Shaping a helical minibinder for a DUF3300 protein

The target, a DUF3300 domain-containing protein from Chlorobiaceae: MKKTIWLAAGVAGMLLGTPAIEARGAVNVQIRALNDHSFVIDSRPSFINLPERGFSVAVGTPYDIVYYDHRYYINQKGSWYRSSSYRGPWKVIREKNLPGKIRRHRLEDIKRYRDTEYSKISNRRTLEQQRSDENNRRVLEQQRSDENNRRVLEQQRSDENNRRVLEQQRSDENNRRVLEQQRHDENRR

The starting binder, 63 residues long: SARKDRIRMQIDMLVDSYDRQMAQARLRAAQGADPEAVQRRMQQILENYVRQFYALNAELEAA

Folding the sequences together gives this model.
Amino acid sequence: MKKTIWLAAGVAGMLLGTPAIEARGAVNVQIRALNDHSFVIDSRPSFINLPERGFSVAVGTPYDIVYYDHRYYINQKGSWYRSSSYRGPWKVIREKNLPGKIRRHRLEDIKRYRDTEYSKISNRRTLEQQRSDENNRRVLEQQRSDENNRRVLEQQRSDENNRRVLEQQRSDENNRRVLEQQRHDENRR
Amino acid sequence: SARKDRIRMQIDMLVDSYDRQMAQARLRAAQGADPEAVQRRMQQILENYVRQFYALNAELEAA
Repeated sequence: MKKTIWLAAGVAGMLLGTPAIEARGAVNVQIRALNDHSFVIDSRPSFINLPERGFSVAVGTPYDIVYYDHRYYINQKGSWYRSSSYRGPWKVIREKNLPGKIRRHRLEDIKRYRDTEYSKISNRRTLEQQRSDENNRRVLEQQRSDENNRRVLEQQRSDENNRRVLEQQRSDENNRRVLEQQRHDENRR
Repeated sequence: SARKDRIRMQIDMLVDSYDRQMAQARLRAAQGADPEAVQRRMQQILENYVRQFYALNAELEAA
């Protein structure tokens, strides 16, 4: 069993030796303390699965991160690094020690696989959103149509009631005229 | 294995704890906390993370 200096890793020694990178906060010290490389992954990367290739690749990050068999692999300035955590610490590895499923592809090809698969997922989400928006518009249009139909029926009922009132007023007015004419005729006598 | 899976979960939890603590430290700075105190806190969070990560990673390698 190889004894790893990582277990008791000289934390004091790591903190005293600094690379040329100015420490703004504790993050740059982490990189120096654990490896030679100064890069920070501030947010959790999103990964897309590449099932035909057998690994996953990060999207939405400036770093080329591959996830395979519970380990993260990153290419930075032509060198490969491995970690059990996307936060690091990162350990430099030789290219021949990459898992075969990763090593058989050039980095540029891995980026192309990522971009192609990302486009498929983005297109599917856009189409699903468009269908959902269209369905919502249909429901709203049907609700408006139902409301307008109800308003038309209410207006028709109101118009019909108004016509009845006018017909009754006319009838009452005619009856009044008839009664007045009959009174007038009776008074001649 | 179940042991490796448990250790991987512990590493994931360690990363989440680091992220939450760093977010809290950045919020305190934005709310006007002493910049030097915030930097010391962030350094402590980093040192704790590194120590715990190496311990868990050694267990994972041995499992």

The site centred on the target's loop from Ser84 to Pro89, flanked by His70, Arg71 and a helical stretch from Val27 to Leu34. From the binder's first helix, Val15, Tyr18 and Asp19 met the loop at Tyr86 and Arg87. From its second, Tyr49, Phe53, Tyr54 and Asn57 lined the loop, while Glu61 paired with the target's Arg71.

Every structure and binding outcome here was computed, and none was measured. Each trial modified the best design so far and was compared with it.

Trial 1 made F53H, and predicted affinity was essentially unaltered. Phe53, on the binder's second helix, had rested against the target's Ser84, Ser85 and Pro89. Histidine kept the latter two in a shifted pose, so a smaller, more polar ring seemed tolerable. The starting design stayed.

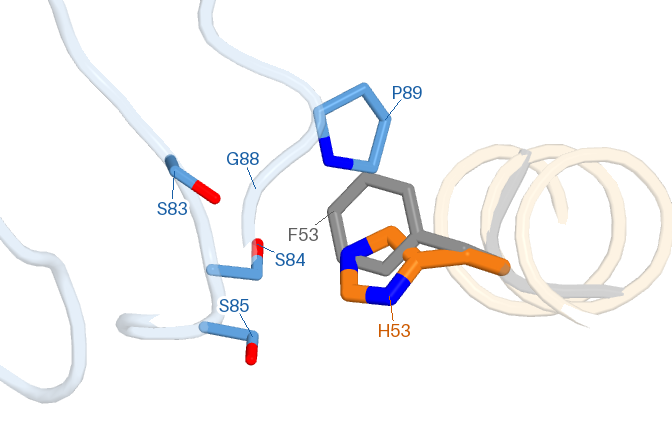
F53H near the target's Ser84, Ser85 and Pro89 in an overlay, with the old side chain gray, the new one orange and target residues blue. The close-ups each come from a single predicted structure, whose polar contacts are dashed; the discussion ignores those that don't recur across predictions.

Trial 2 introduced Q43L/L46V/Y54I, and the binder was predicted to engage the target far less tightly. On the second helix, Gln43 had grazed the target's Val29, Leu46 had leaned on Gln30 and Tyr54 on Pro89. The variant could not be placed reliably. Valine and isoleucine favor helices less than leucine does, which may have contributed.

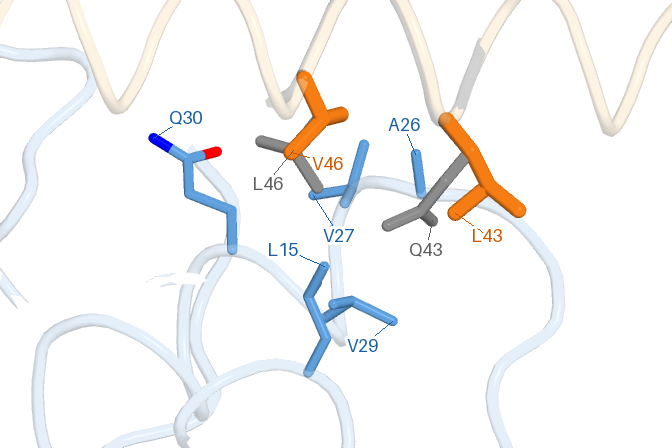
L46V and Q43L in an overlay with the target's Val27, Val29 and Gln30.

Trial 3 tried V15I/D16P/Y18R, and modelled binding was far worse, with no dependable pose. Val15 and Tyr18 had packed against the target's Arg87, and Asp16 had formed a salt bridge with Arg44. Proline removes that charge and tends to break helices, while arginine at 18 could repel Arg87, so there were several suspects.

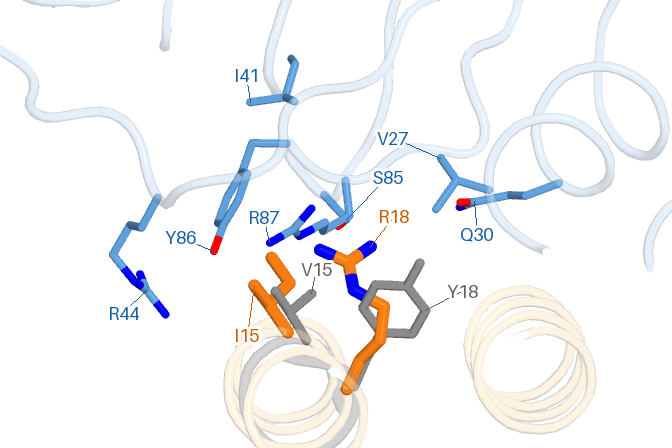
V15I and Y18R in an overlay with the target's Arg44, Tyr86 and Arg87.

Trial 4 made M22R, which left predicted affinity about where it was. Met22, on the first helix, had no lasting contact. The arginine sat near the target's Arg87 in a shifted pose, apparently at little cost despite the matching charges. It was not kept.

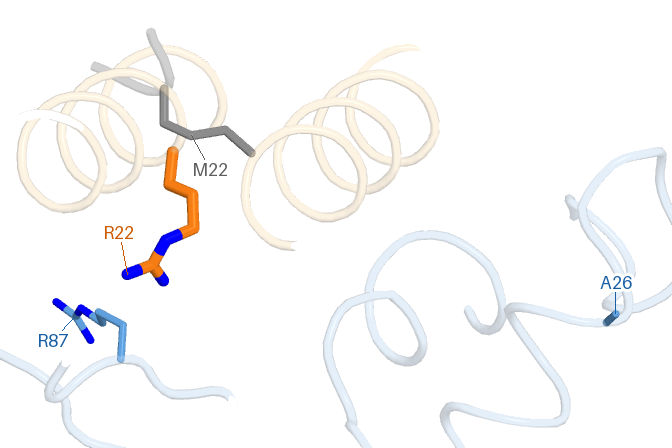
M22R beside the target's Ala26 and Arg87.

Trial 5 tested I11T, and the binder was expected to hold the target less tightly. Ile11, on the first helix, had only brushed the target's Ser84 and Ser85, yet the pose became uncertain. Such light contact explains little; perhaps the hydrophobic side chain supported the binder's own fold.

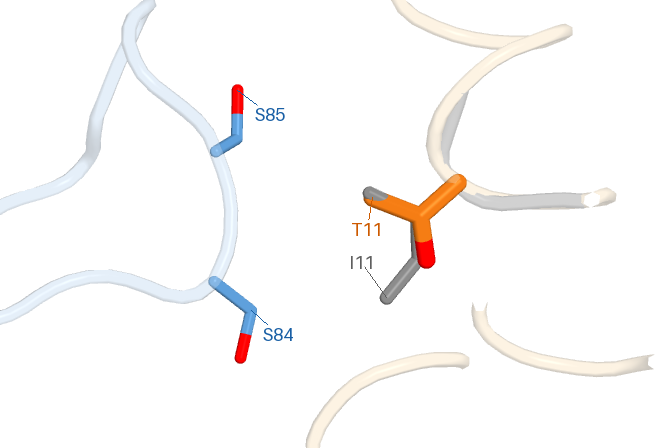
I11T in an overlay with the target's Ser84 and Ser85.

Trial 6 combined M22S/R26H/L60A, and computed binding was much worse, with no trustworthy placement. Met22 had been free of steady contacts, Arg26 had skimmed the target's Asp42, and Leu60 had skimmed Ser84. These marginal contacts do not account for so large a loss.

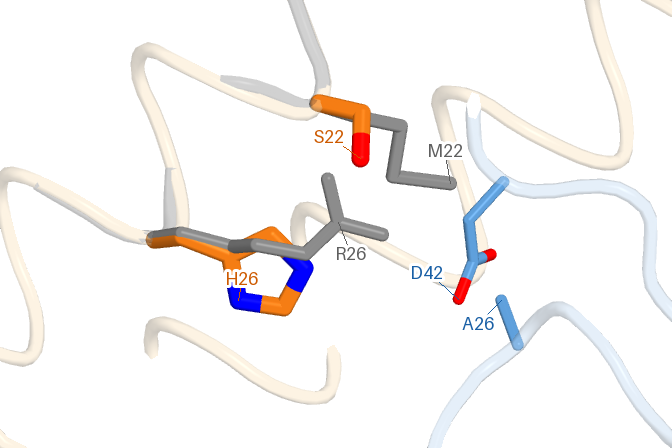
R26H and M22S in an overlay with the target's Ala26 and Asp42.

Trial 7 made R8M/Y18R, and predicted affinity was severely compromised. Arg8 had lain against the target's His70 and Tyr18 against Arg87, and the variant found no convincing pose. Replacing a ring with a positive charge beside Arg87 again looked suspect, although Y18R was never tested alone.

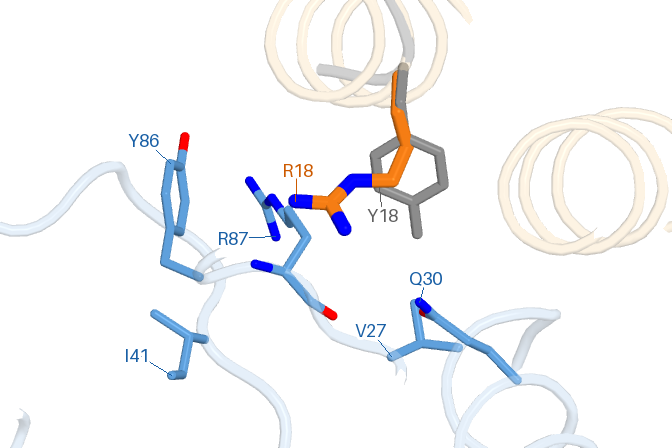
Y18R in an overlay with the target's Tyr86 and Arg87.

Trial 8 introduced V15F/M22I/R26L on the first helix, and the modelled binder engaged far less tightly. Val15 had nestled against the target's Tyr86 and Arg87, while the other two residues had contributed little contact. Phenylalanine may have crowded the loop, but there was no reliable pose to confirm it.

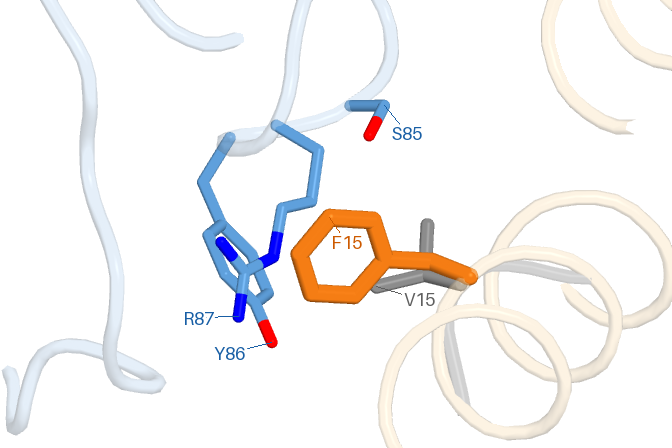
V15F in an overlay with the target's Ser85, Tyr86 and Arg87.

Trial 9 made N57D, and predicted binding was better. Asn57, on the second helix, had hydrogen-bonded to the target's Ser84, and aspartate preserved the bond as the pose shifted. A charged carboxylate is a stronger acceptor than an amide, which plausibly suited the serine. This became the best design so far.

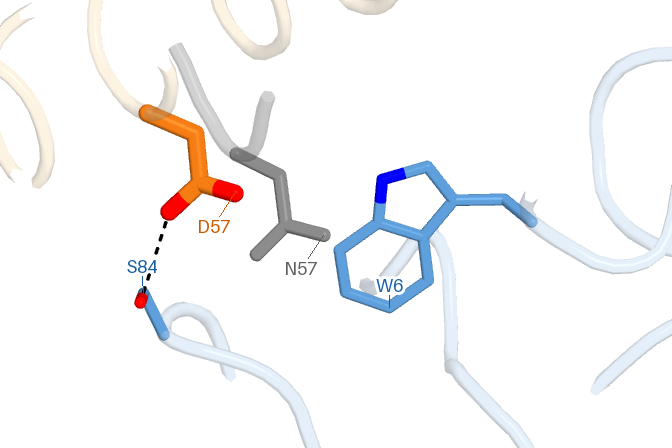
N57D beside the target's Trp6 and Ser84.

Trial 10 added M22R/F53H, and predicted affinity improved. Where Phe53 had only packed along the loop, His53 hydrogen-bonded to the target's Ser85 while still touching Pro89. Arg22 again approached the target's Arg87, and the binder's Tyr18 loosened its contact there. Neither substitution had helped the starting design alone, so the gain may have depended on their pairing or on Asp57. Both were carried forward.

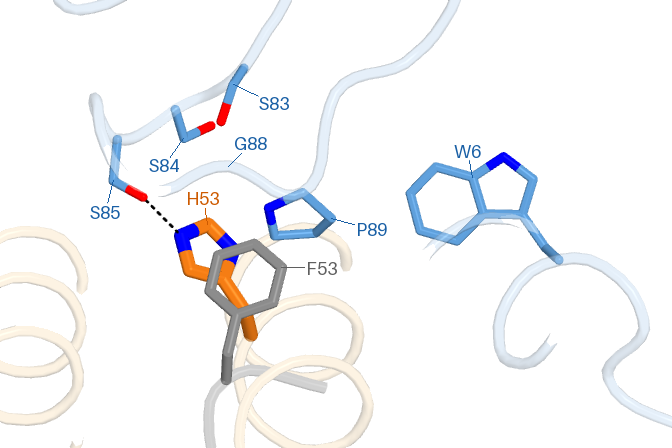
F53H among the target's Ser84, Ser85, Gly88 and Pro89.

Trial 11 tried R8S/V15L, and the binder was predicted to engage about as tightly as the best design so far. Ser8 gave up most of Arg8's contact with the target's His70, while Leu15 reached Arg87 as well as Tyr86. In the shifted pose, the binder's Lys4 paired with the target's Asp69 and its Asp5 hydrogen-bonded to His70. Gains and losses may have cancelled, and the variant was set aside.

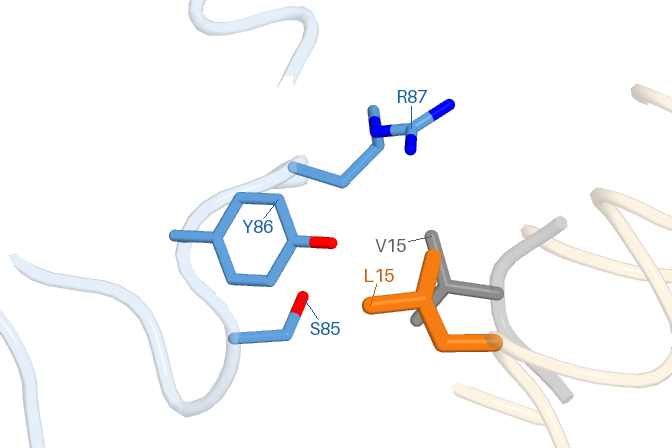
V15L beside the target's Ser85, Tyr86 and Arg87.

Trial 12 made R3E/R22M/Y54N, and computed binding was on par with the best design so far. Position 3 had no steady contact either way, Met22 removed the like charge near the target's Arg87, and Asn54 only grazed Pro89, where tyrosine had packed. The binder's His53 gained a hydrogen bond to the backbone of Gly88. Neither Arg22 nor Tyr54 appeared essential, but nothing was adopted.

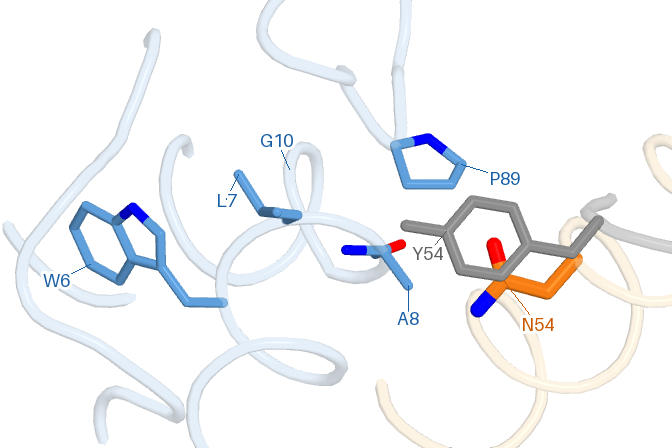
Y54N near the target's Trp6, Leu7 and Pro89.

Trial 13 tested A29L/H53F/D57M, and predicted affinity was compromised. Position 29 stayed clear of the target. Phe53 and Met57 still packed against the loop, but the hydrogen bonds to its Ser85 and Ser84 were gone. The binder's Tyr18 regained its contact with Arg87, yet packing seemed a poor substitute for those polar partners.

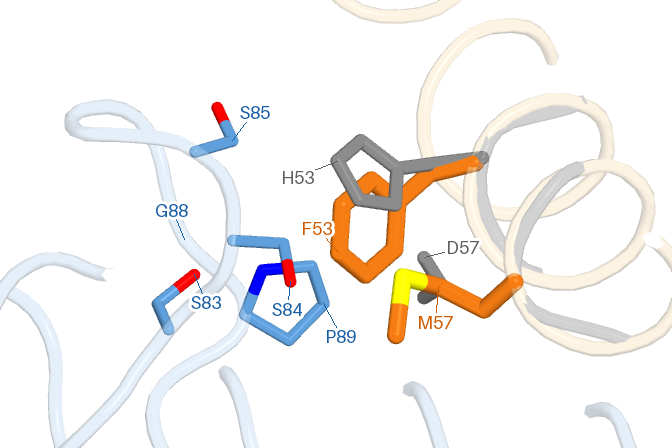
H53F and D57M in an overlay with the target's Ser84, Ser85 and Pro89.

Trial 14 made D57G, and the binder was expected to engage far less tightly. The hydrogen bond to the target's Ser84 vanished, the pose moved, and the binder's Tyr54 lost its packing on Pro89. This single substitution showed that position 57 mattered, though glycine may also have loosened the helix.

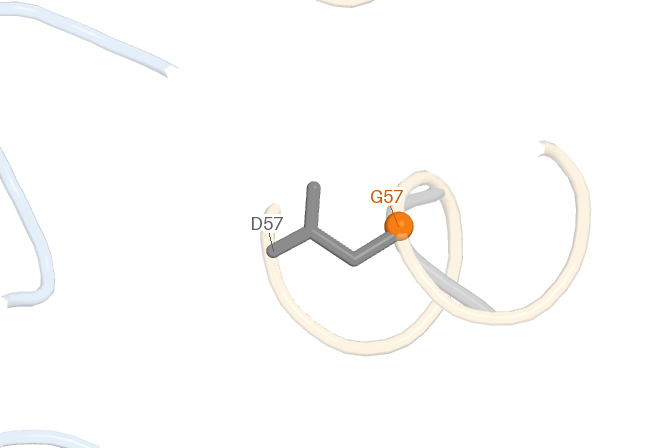
D57G in an overlay, with no target residue near enough to be drawn.

Trial 15 combined Y18V/Q39E/H53L, and modelled binding was far worse, leaving no credible pose. Tyr18 had lightly touched the target's Arg87, Gln39 had no steady partner, and His53 had bonded to Ser85. Leucine offers neither that bond nor a flat ring, which could explain part of the loss.

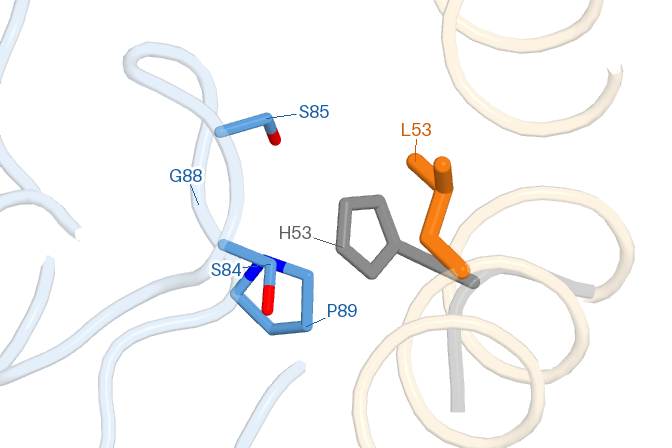
H53L in an overlay with the target's Ser84, Ser85 and Pro89.

Trial 16 introduced I11L/Y49L, and predicted affinity fell sharply, with the placement uncertain. Ile11 had brushed the target's Ser84 and Ser85. Tyr49, on the second helix, had lain against Arg87 and Gly88 and hydrogen-bonded to the Gly88 backbone. Losing its ring and hydroxyl seemed the likelier cause, though position 11 had also proved sensitive.

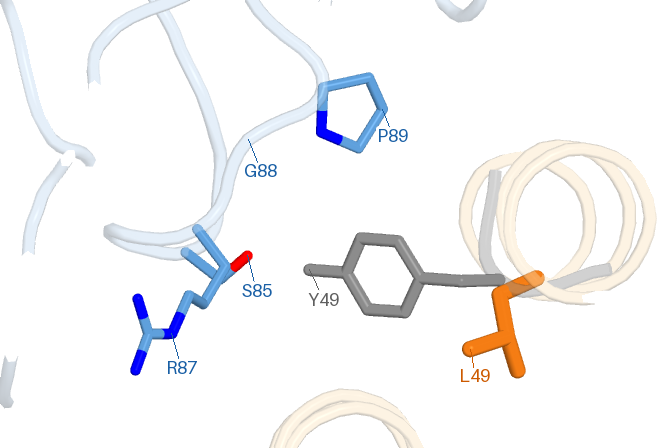
Y49L in an overlay with the target's Arg87, Gly88 and Pro89.

Trial 17 made R22Q/A29K/D57L, and the binder was predicted to engage much less tightly, with no secure pose. Arg22 had sat near the target's Arg87, Ala29 had no steady contact, and Asp57 had bonded to Ser84. Like methionine and glycine, leucine has no side-chain oxygen to make that bond, though it was not the only change.

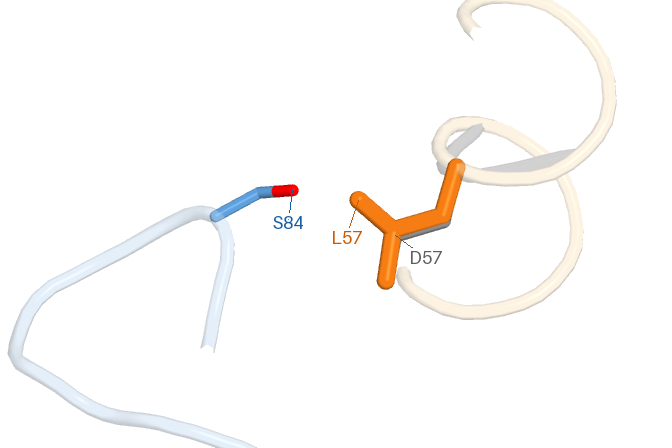
D57L in an overlay with the target's Ser84.

Trial 18 tried D5E/E47L/Y54N, and computed binding was better. Position 5 made no steady contact before or after, and Asn54 only skimmed the target's Leu34 and Pro89, giving up tyrosine's packing. Glu47, on the second helix, had lacked a partner, but Leu47 settled against the target's Val27, Gln30 and Ile31. As the pose shifted, the binder's Val50 reached Asn35 and Tyr18 returned to Arg87. The new hydrophobic contact was the likeliest source of the gain, although it was not isolated. All three substitutions were kept.

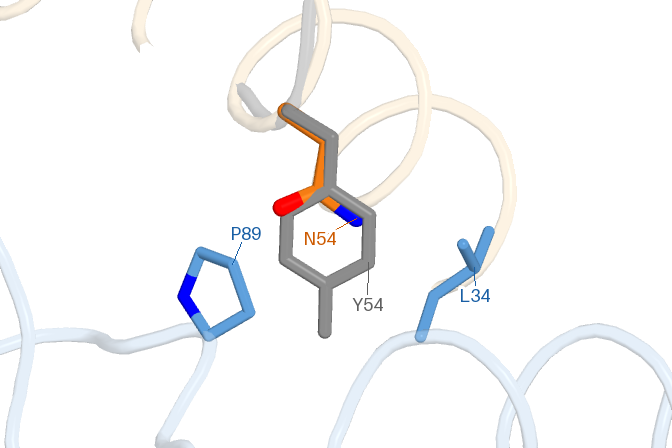
Y54N in an overlay with the target's Leu34 and Pro89.

The overall best design carried D5E/M22R/E47L/F53H/Y54N/N57D. It was predicted to bind far better than the start, with a confidently modelled interface.

Its sequence: SARKERIRMQIDMLVDSYDRQRAQARLRAAQGADPEAVQRRMQQILLNYVRQHNALDAELEAA

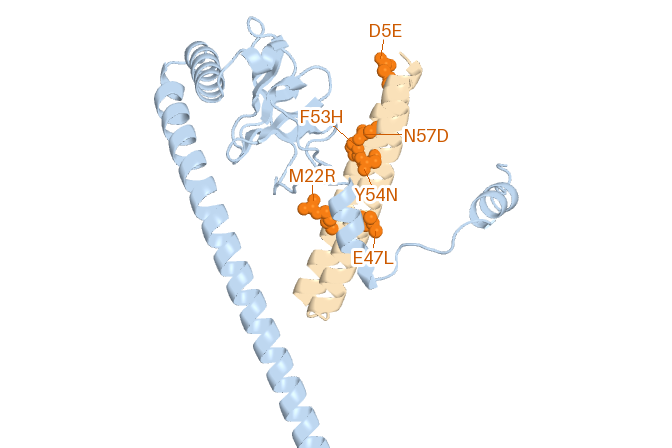
The final complex, with the target pale blue, the binder pale orange and side chains that differ from the start as orange spheres.

For this target, the predictions favor a binder that meets the loop with hydrogen bonds and the neighbouring helix with hydrophobic side chains. On the binder's second helix, that means aspartate at 57 for the target's Ser84, histidine at 53 for Ser85, and tyrosine at 49 for Arg87 and Gly88. Leu46, Leu47 and Val50 cover the target's helix, and Glu61 pairs with Arg71. On the first helix, they favor keeping Ile11, valine or leucine at 15, and Tyr18 and Asp19 against the target's Arg87. Positions 8, 22 and 54 appear more forgiving.

The clearest things to avoid are glycine at 57 and threonine at 11, each predicted to weaken binding alone. Hydrophobic residues at 57, leucine at 49 or 53, arginine at 18, phenylalanine at 15 and proline at 16 also look unfavorable, though they were only seen alongside other substitutions.